Designing a minibinder for a ferredoxin subunit

The binder covers a surface that runs from the target's N-terminal helix across neighbouring strands and loops, mixing small nonpolar patches with many acidic side chains. The target is the ferredoxin subunit of a non-heme iron oxygenase from a Chloroflexota bacterium, possibly just one domain of it. The binder is a 91-residue helical minibinder that faces it with helices 1 and 3.

Target sequence: MGFRAAEAAVAAADAAASGGGSGDDFEEVADSTVVPEGEVIGVDVAGQHVVVGRVDGQVYAIGGICTHQYAELEEGGLDGEIVMCPLHDSGFNIKTGAAVRLPASTPVPTYAVKEENGKIYVGRQPAAQS

Starting binder: GPLSPEERRDLLRRYRRYTRQLRRLRREAEREWNRVSSNRDHIRVARRFYRRFRRMYRRIASRNDDRSIYLLARNWDRKYRRLLEYLRENQ

A model of the two together, with the target as the first chain:
Amino acid sequence: MGFRAAEAAVAAADAAASGGGSGDDFEEVADSTVVPEGEVIGVDVAGQHVVVGRVDGQVYAIGGICTHQYAELEEGGLDGEIVMCPLHDSGFNIKTGAAVRLPASTPVPTYAVKEENGKIYVGRQPAAQS
Amino acid sequence: GPLSPEERRDLLRRYRRYTRQLRRLRREAEREWNRVSSNRDHIRVARRFYRRFRRMYRRIASRNDDRSIYLLARNWDRKYRRLLEYLRENQ
Repeated sequence: MGFRAAEAAVAAADAAASGGGSGDDFEEVADSTVVPEGEVIGVDVAGQHVVVGRVDGQVYAIGGICTHQYAELEEGGLDGEIVMCPLHDSGFNIKTGAAVRLPASTPVPTYAVKEENGKIYVGRQPAAQS
Repeated sequence: GPLSPEERRDLLRRYRRYTRQLRRLRREAEREWNRVSSNRDHIRVARRFYRRFRRMYRRIASRNDDRSIYLLARNWDRKYRRLLEYLRENQ
């Protein structure tokens, strides 16, 4: 079992253990001030690497690992709505998770996100890919 | 009061710098992990990574009162402590 798979297994076990008592799907990940317009950051949510970015005043969250060669996407930055992979210029739409620039062709998951009281919250469960 | 534009930019720069340092450390651990296959060896790799993470986090925390960096570090601490527990339970 690889290191990332082990991280995922622990996250799944924690989600299963907390499901009986939790009414809260969201986790605070950052202050709003560290995600200005046109920027992305990397966060961790329920053991998952996630990137959060701001486009046209709204925050979005997608899986933070490039599906081509597993680079961490926050290092590539944001070009319009496209989160860029730093290795080979793969690109993912931050709103949908769709792979929109080759060589990556498999989408990343999306995450629910909300911004309240100057804080950013990200859902602990990835959403279905569109 | 609210942060100035310069203060916001400084917070983002520090957050990115520390995230890169932590993720570089994690990538090193991932490479070591993937070269071995036994649970005992994975526990050894995870312990070494966790000690190095904790040293780096203490340096970061002593220089910053930034809540976003604190939350990142707290989430990493929780995740990797849980990983060690998981590995020991499945030994």

Nothing here is measured: the structures are predicted, and each outcome comes from comparing computed interface scores. Every mutant is made from, and compared with, the working design, meaning the best one up to that point. Substitutions are always in the binder.

1. Q: How does R67Q compare with the starting design?
A: It ranks level, so the starting design remains the working design. Binder Arg67, on helix 3, forms a salt bridge with target Glu28 but also lies near the positive target Lys119. Glutamine only grazes both. Losing an attraction and a repulsion together may leave little net change.

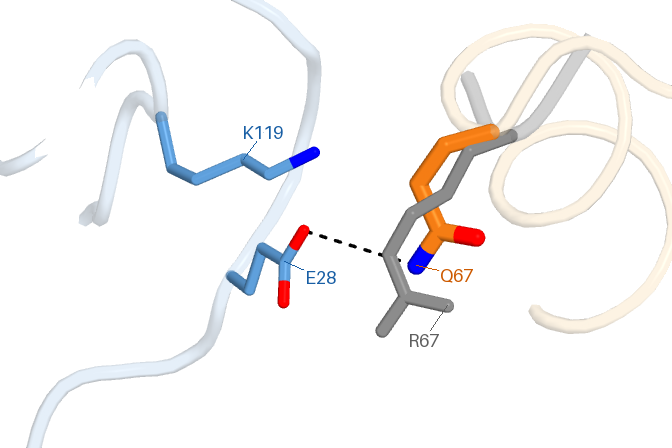
R67Q beside target Glu28 and Lys119, with the old side chain gray, the new one orange and target residues blue. Here and below, any dashes link polar atoms that lie close in one sampled model; the text counts only contacts that most of the models share.

2. Q: What does A29M do?
A: The mutant ranks better and becomes the working design. Binder Ala29, on helix 1, makes no consistent contact with the target, whereas methionine reaches target Phe3. A long, flexible, nonpolar side chain can settle against an aromatic ring, which probably explains the gain. Elsewhere, binder Arg78 picks up a salt bridge to target Glu27.

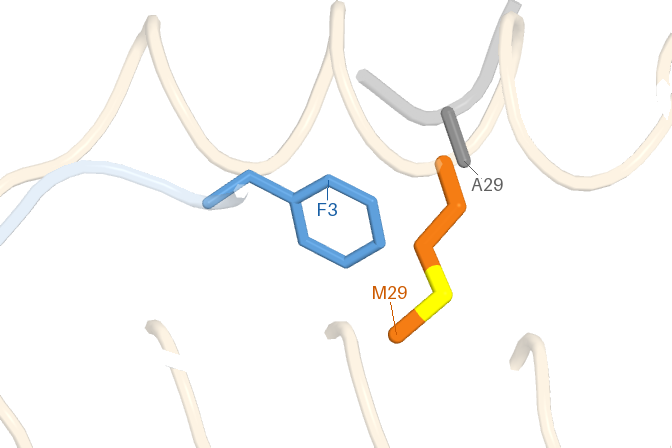
A29M next to target Phe3.

3. Q: How does K79Y+Y86F fare?
A: It scores far below the working design and is dropped. Both positions are on helix 3, where binder Lys79 pairs with target Asp44 and binder Tyr86 rests on target Ala9, Val10 and Ala13. The mutant cannot be placed reliably, so its contacts are unknown. Removing a charge that faces an acid looks more disruptive than removing a hydroxyl, but the two effects are not separated.

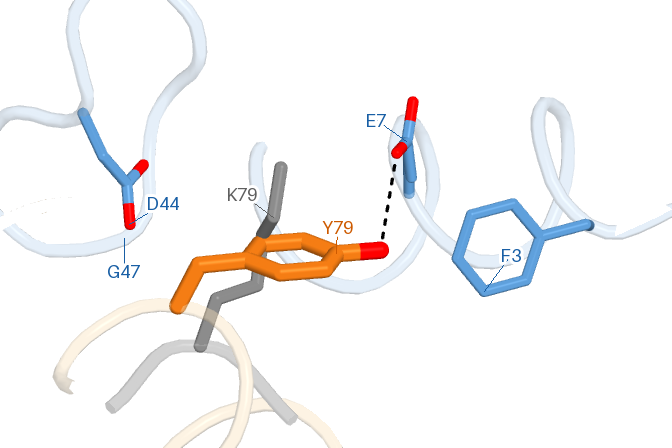
K79Y with target Phe3, Glu7, Asp44 and Gly47.

4. Q: Where does R67V+Y86V rank?
A: It ranks worse and is not kept. Binder Val67 gives up the salt bridge to target Glu28. Binder Val86 reaches only target Val10, where tyrosine also covers Ala9 and Ala13. Since mutant 1 loses the same bridge without harm, reduced coverage of the target helix is the likelier cause, though this remains an inference.

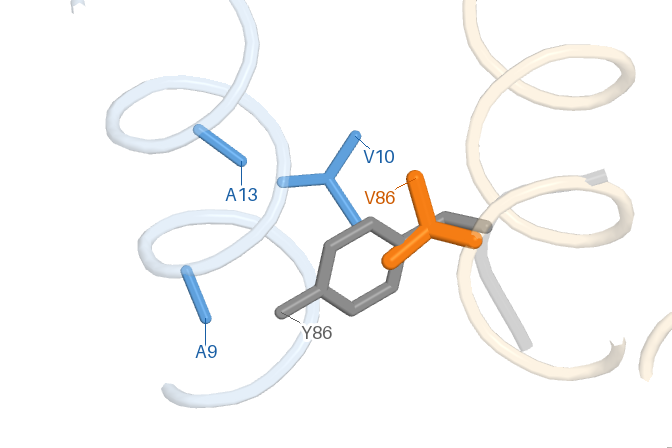
Y86V facing target Ala9, Val10 and Ala13.

5. Q: What is the effect of R23E+E30R?
A: The mutant ranks much worse, and the working design stands. On helix 1, binder Arg23 forms salt bridges with target Glu72 and Glu74, and binder Glu30 with target Arg4. After the reversals, binder Glu23 sits near target Glu75 and binder Arg30 near target Arg4. Each attraction becomes a repulsion, so either or both could be responsible.

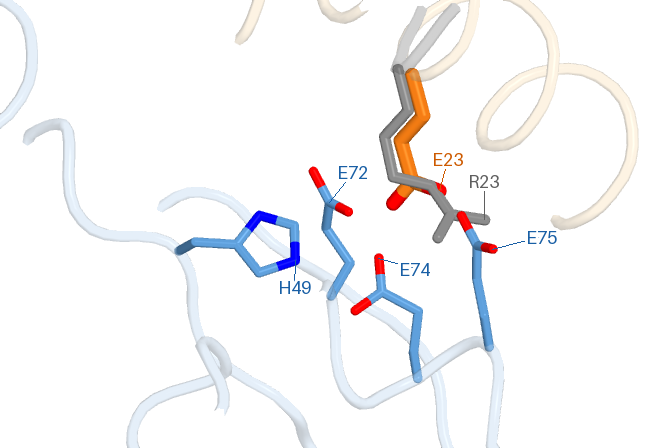
R23E among target His49, Glu72, Glu74 and Glu75.

6. Q: How does D66L+R78Y score?
A: Far below the working design, so neither substitution is kept. Binder Asp66, in a loop, lies near the similarly charged target Asp31; leucine removes that repulsion but finds no lasting partner. On helix 3, binder Tyr78 trades arginine's salt bridge to target Glu27 for a hydrogen bond to target Asp14. Binder Arg20 also loses target Glu75. Lost charge pairs may contribute, but the contacts single out no cause.

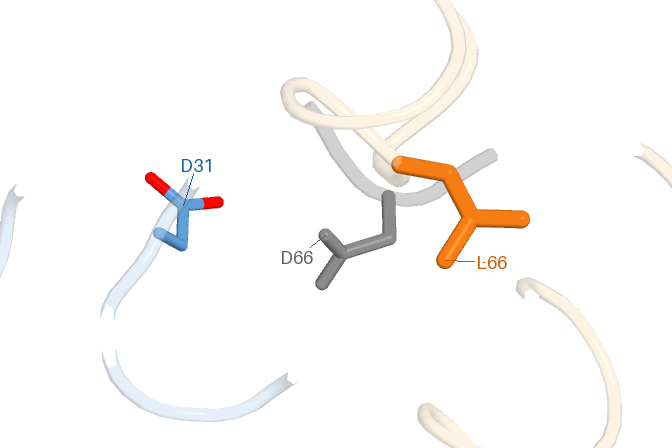
D66L near target Asp31.

7. Q: What happens with R23K+K79R?
A: This mutant scores above the working design and replaces it. Binder Lys23 keeps the salt bridges to target Glu72 and Glu74 and adds Glu75, while leaving target His49. Binder Arg79 keeps the bridge to target Asp44, adds Glu72 and hydrogen-bonds to His49. Arginine's broad guanidinium group can serve several partners, and the pair plausibly fits this acidic patch better. Neither substitution can be credited alone.

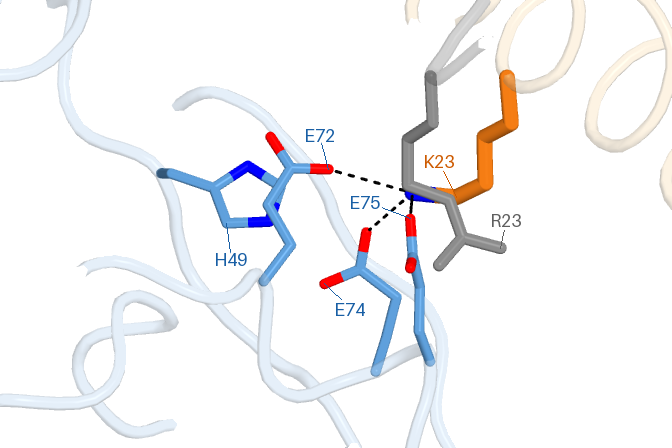
R23K with target His49, Glu72, Glu74 and Glu75.

8. Q: Where does K23E+Y80K land?
A: It ranks far worse and is discarded. Binder Lys23 pairs with target Glu72, Glu74 and Glu75, while binder Tyr80, on helix 3, leans on target Phe3 and hydrogen-bonds to Glu7. The prediction finds no dependable arrangement for the mutant. An acid among glutamates should be repelled, as in mutant 5, but the missing aromatic ring may matter too.

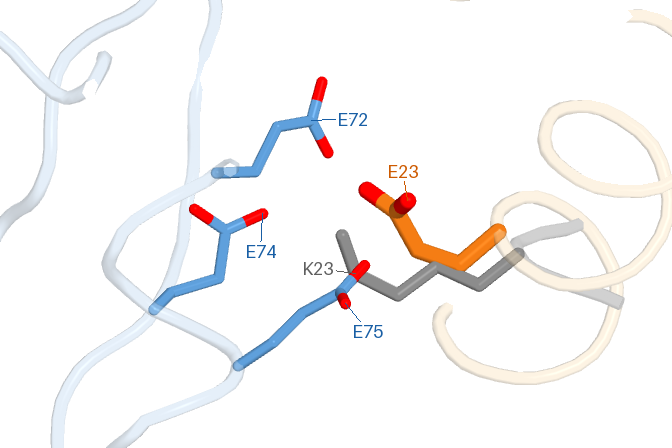
K23E laid onto the earlier design's pose, with target Glu72, Glu74 and Glu75.

9. Q: What does L12Y do to the ranking?
A: The mutant falls far below the working design and is set aside. Binder Leu12, on helix 1, nestles against target Val34 and Pro36. Tyrosine keeps both and adds contact with target Glu39, including a hydrogen bond. These contacts do not explain the drop; an added hydrogen bond is no guarantee of a higher rank.

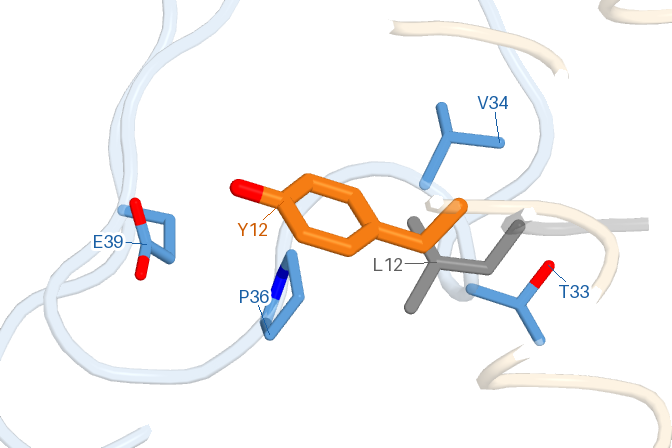
L12Y beside target Thr33, Val34, Pro36 and Glu39.

10. Q: How does Y15V+Y80V compare?
A: It scores much lower than the working design, which is retained. Binder Tyr15, on helix 1, spans target Val34 and Ile41, but valine reaches only Val34. Binder Val80 loses tyrosine's hold on target Phe3 and Glu7 altogether. Valine seems too short for these sites and is also a weak helix former, although each position's share of the loss is unknown.

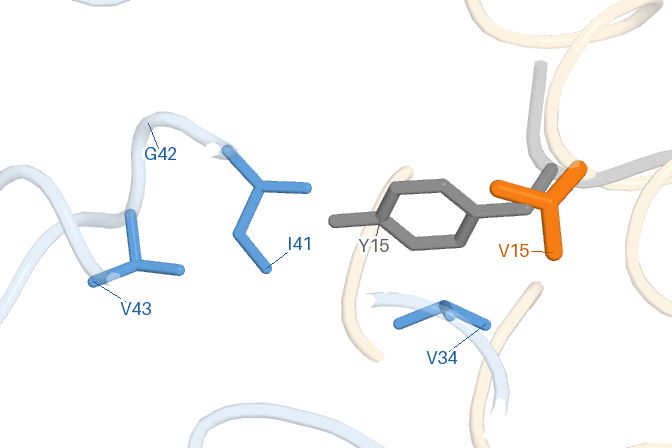
Y15V with target Val34, Ile41, Gly42 and Val43.

11. Q: What comes of Y15I+H42V?
A: The mutant ranks far worse and is not carried forward. Binder Tyr15 covers target Val34 and Ile41, whereas binder His42, on helix 2, only brushes target Met1. No trustworthy complex emerges for the mutant. Together with mutant 10, this suggests that smaller branched side chains cannot replace the ring at 15, but a disturbance of helix 2 is also possible.

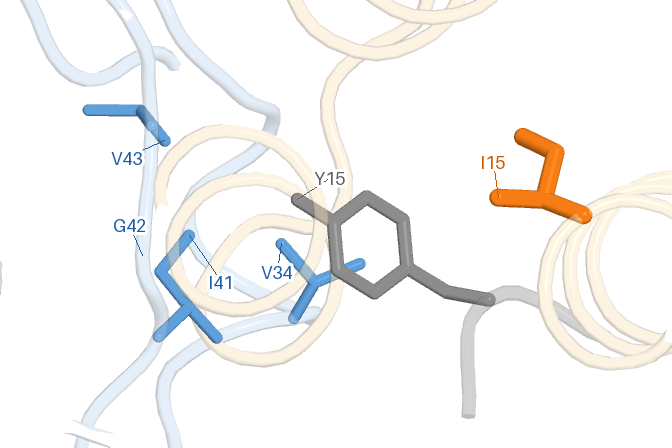
Y15I laid onto the earlier design's pose, with target Val34, Ile41, Gly42 and Val43.

12. Q: How does E30D+L71V rank?
A: Much worse, leaving the working design unchanged. Binder Asp30 keeps the salt bridge to target Arg4 and the contact with Phe3, but no longer lies snugly along Arg4. On helix 3, binder Leu71 sits against target Glu28 and Val29, while valine scarcely reaches Val29. Each side chain is one carbon shorter, so the loss probably reflects poorer reach at one or both sites.

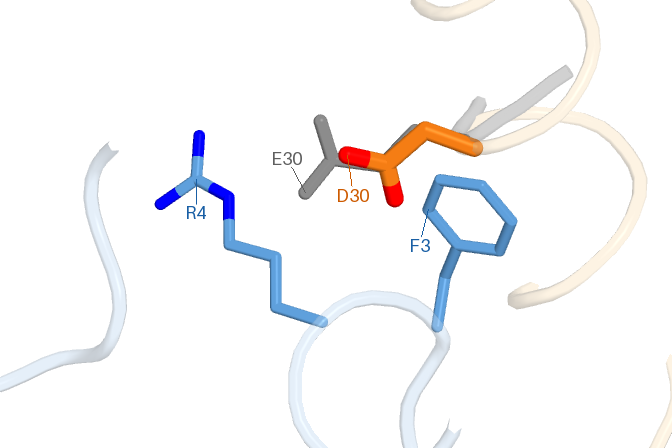
E30D next to target Phe3 and Arg4.

13. Q: What does W33F+L71I bring?
A: It ranks better and takes over as the working design. Binder Phe33, on helix 1, covers target Gly2, Phe3 and Ala6 as tryptophan does, though without the hydrogen bond to the backbone of target Met1. Binder Ile71 keeps leucine's contacts with target Glu28 and Val29, and binder Arg82 gains contact with target Val10. A subtly better fit is possible, but the contacts neither clearly explain the gain nor assign it to one substitution.

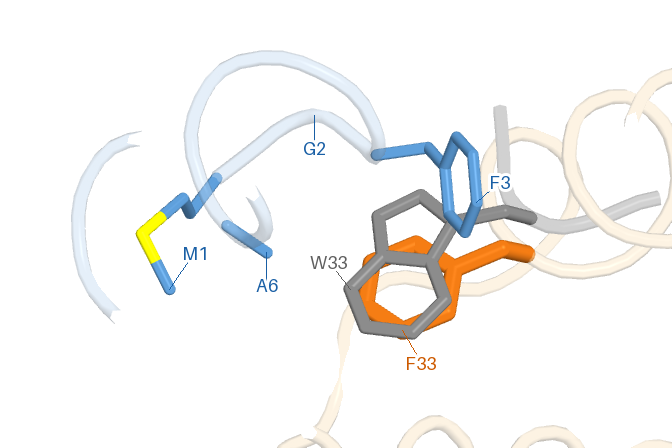
W33F beside target Met1, Gly2, Phe3 and Ala6.

14. Q: How does L83S fare?
A: It scores far below the working design and is rejected. Binder Leu83, on helix 3, lies against target Ala6 and Val10. Serine loses both and touches target Phe3 instead, while binder Arg26 and Glu30 lose their contact with that ring. A small polar side chain probably leaves this nonpolar face uncovered and unsettles the surrounding interface.

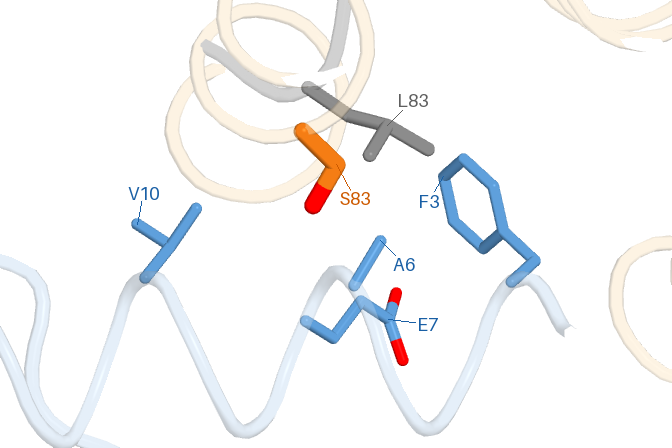
L83S with target Phe3, Ala6, Glu7 and Val10.

15. Q: What is the outcome of K23R+R67K?
A: The mutant scores on a par with the working design and is not adopted. Binder Arg23 pairs with target Glu72, Glu74 and Glu75 just as lysine does, and binder Lys67 preserves the salt bridge to target Glu28. Either positive residue appears to serve at these sites. That hints that Arg79 drives the gain in mutant 7, without proving it.

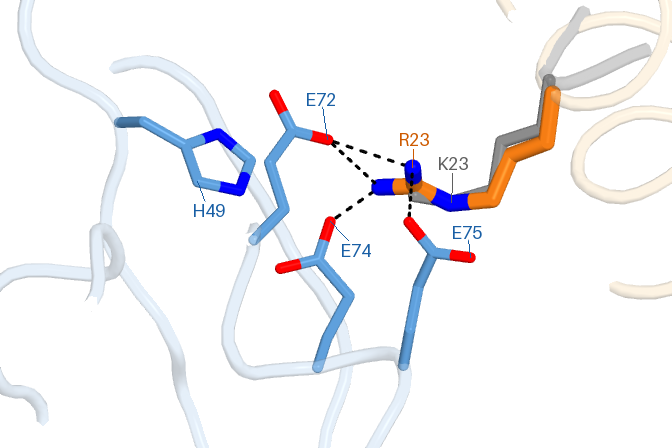
K23R among target His49, Glu72, Glu74 and Glu75.

16. Q: Where does N34D rank?
A: Roughly level, so the working design keeps Asn34. This binder residue, on helix 1, hydrogen-bonds to the backbone of target Phe3, and aspartate does the same. Both offer a side-chain oxygen at a similar distance, which may be why the added charge matters little.

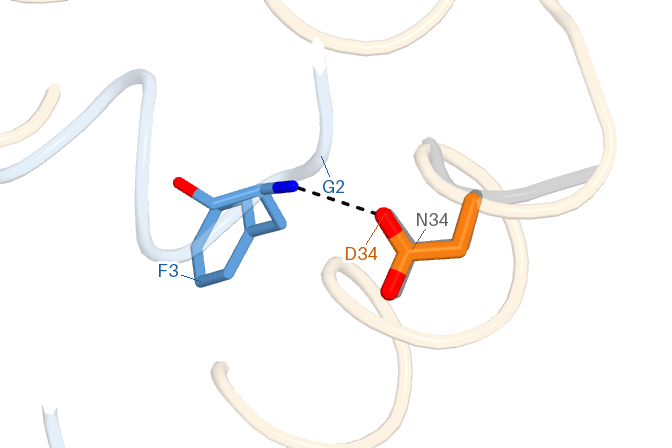
N34D near target Gly2 and Phe3.

17. Q: What does R8Q+K23R do?
A: It leaves the ranking essentially unchanged, and neither substitution is kept. Binder Gln8, on helix 1, touches target Thr33 as arginine does, suggesting that this contact needs no charge. Binder Arg23 lies against target Glu74 and Glu75 but here forms a salt bridge only with Glu74. A positive charge in this patch may matter more than its exact pairing.

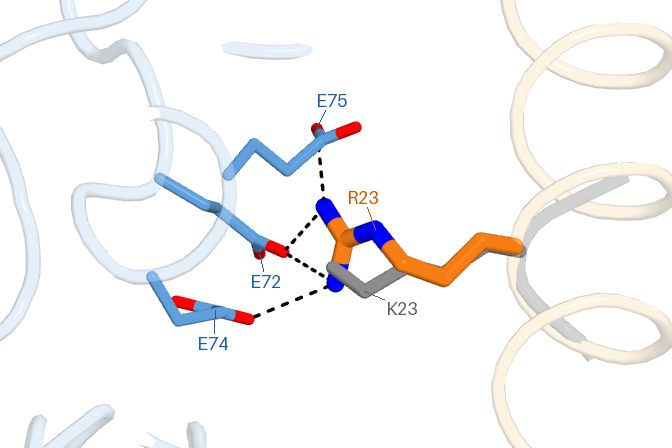
K23R with target Glu72, Glu74 and Glu75.

18. Q: How does S68R+R79E score?
A: It falls far below the working design and is dropped. On helix 3, binder Ser68 hydrogen-bonds to the backbone of target Asp31, and binder Arg79 engages target Asp44, Glu72 and His49. The mutant's position on the target is too uncertain to read contacts from. Glutamate at 79 would face acids, and arginine at 68 might crowd a close backbone contact; either could account for the result.

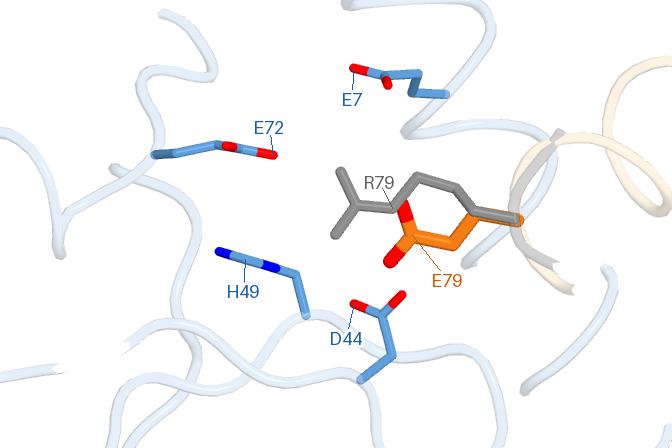
R79E laid onto the earlier design's pose, with target Glu7, Asp44, His49 and Glu72.

The best design overall is mutant 13, which carries R23K+A29M+W33F+L71I+K79R. It ranks far better than the starting design, and its interface is predicted with confidence.

Final binder: GPLSPEERRDLLRRYRRYTRQLKRLRREMEREFNRVSSNRDHIRVARRFYRRFRRMYRRIASRNDDRSIYILARNWDRRYRRLLEYLRENQ

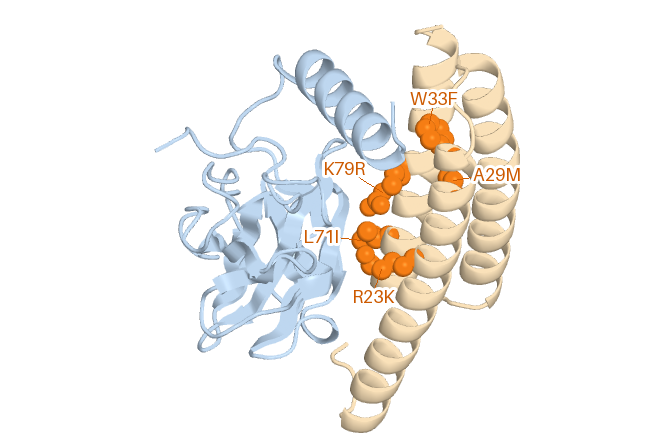
The whole final complex, with the target pale blue, the binder pale orange and the side chains that differ from the start as orange spheres.

What the predictions favor on this target is nonpolar coverage combined with matched charges. On the target's N-terminal helix, they favor binder Met29, Phe33 and Tyr80 around Phe3, Leu83 against Ala6 and Val10, and Tyr86 across Ala9, Val10 and Ala13. Further along, binder Leu12 and Tyr15 cover target Val34, Pro36 and Ile41, and binder Ile71 meets target Glu28 and Val29. Single substitutions support the choices at 12, 29 and 83; the others rest on paired changes.

The acidic patch of target Asp44, Glu72, Glu74 and Glu75 favors positive binder residues: lysine or arginine at 23, and arginine at 79. Target Arg4 favors the opposite charge, supplied by binder Glu30. Binder positions 8, 34 and 67 tolerate the similar polar residues tried there.

The predictions argue against serine at binder position 83 and tyrosine at 12. With less certainty about the individual substitutions, they also disfavor reversing the charge at 23, 30 or 79, removing it at 78 or 79, shortening the side chain at 15, 30, 71, 80 or 86, and enlarging Ser68.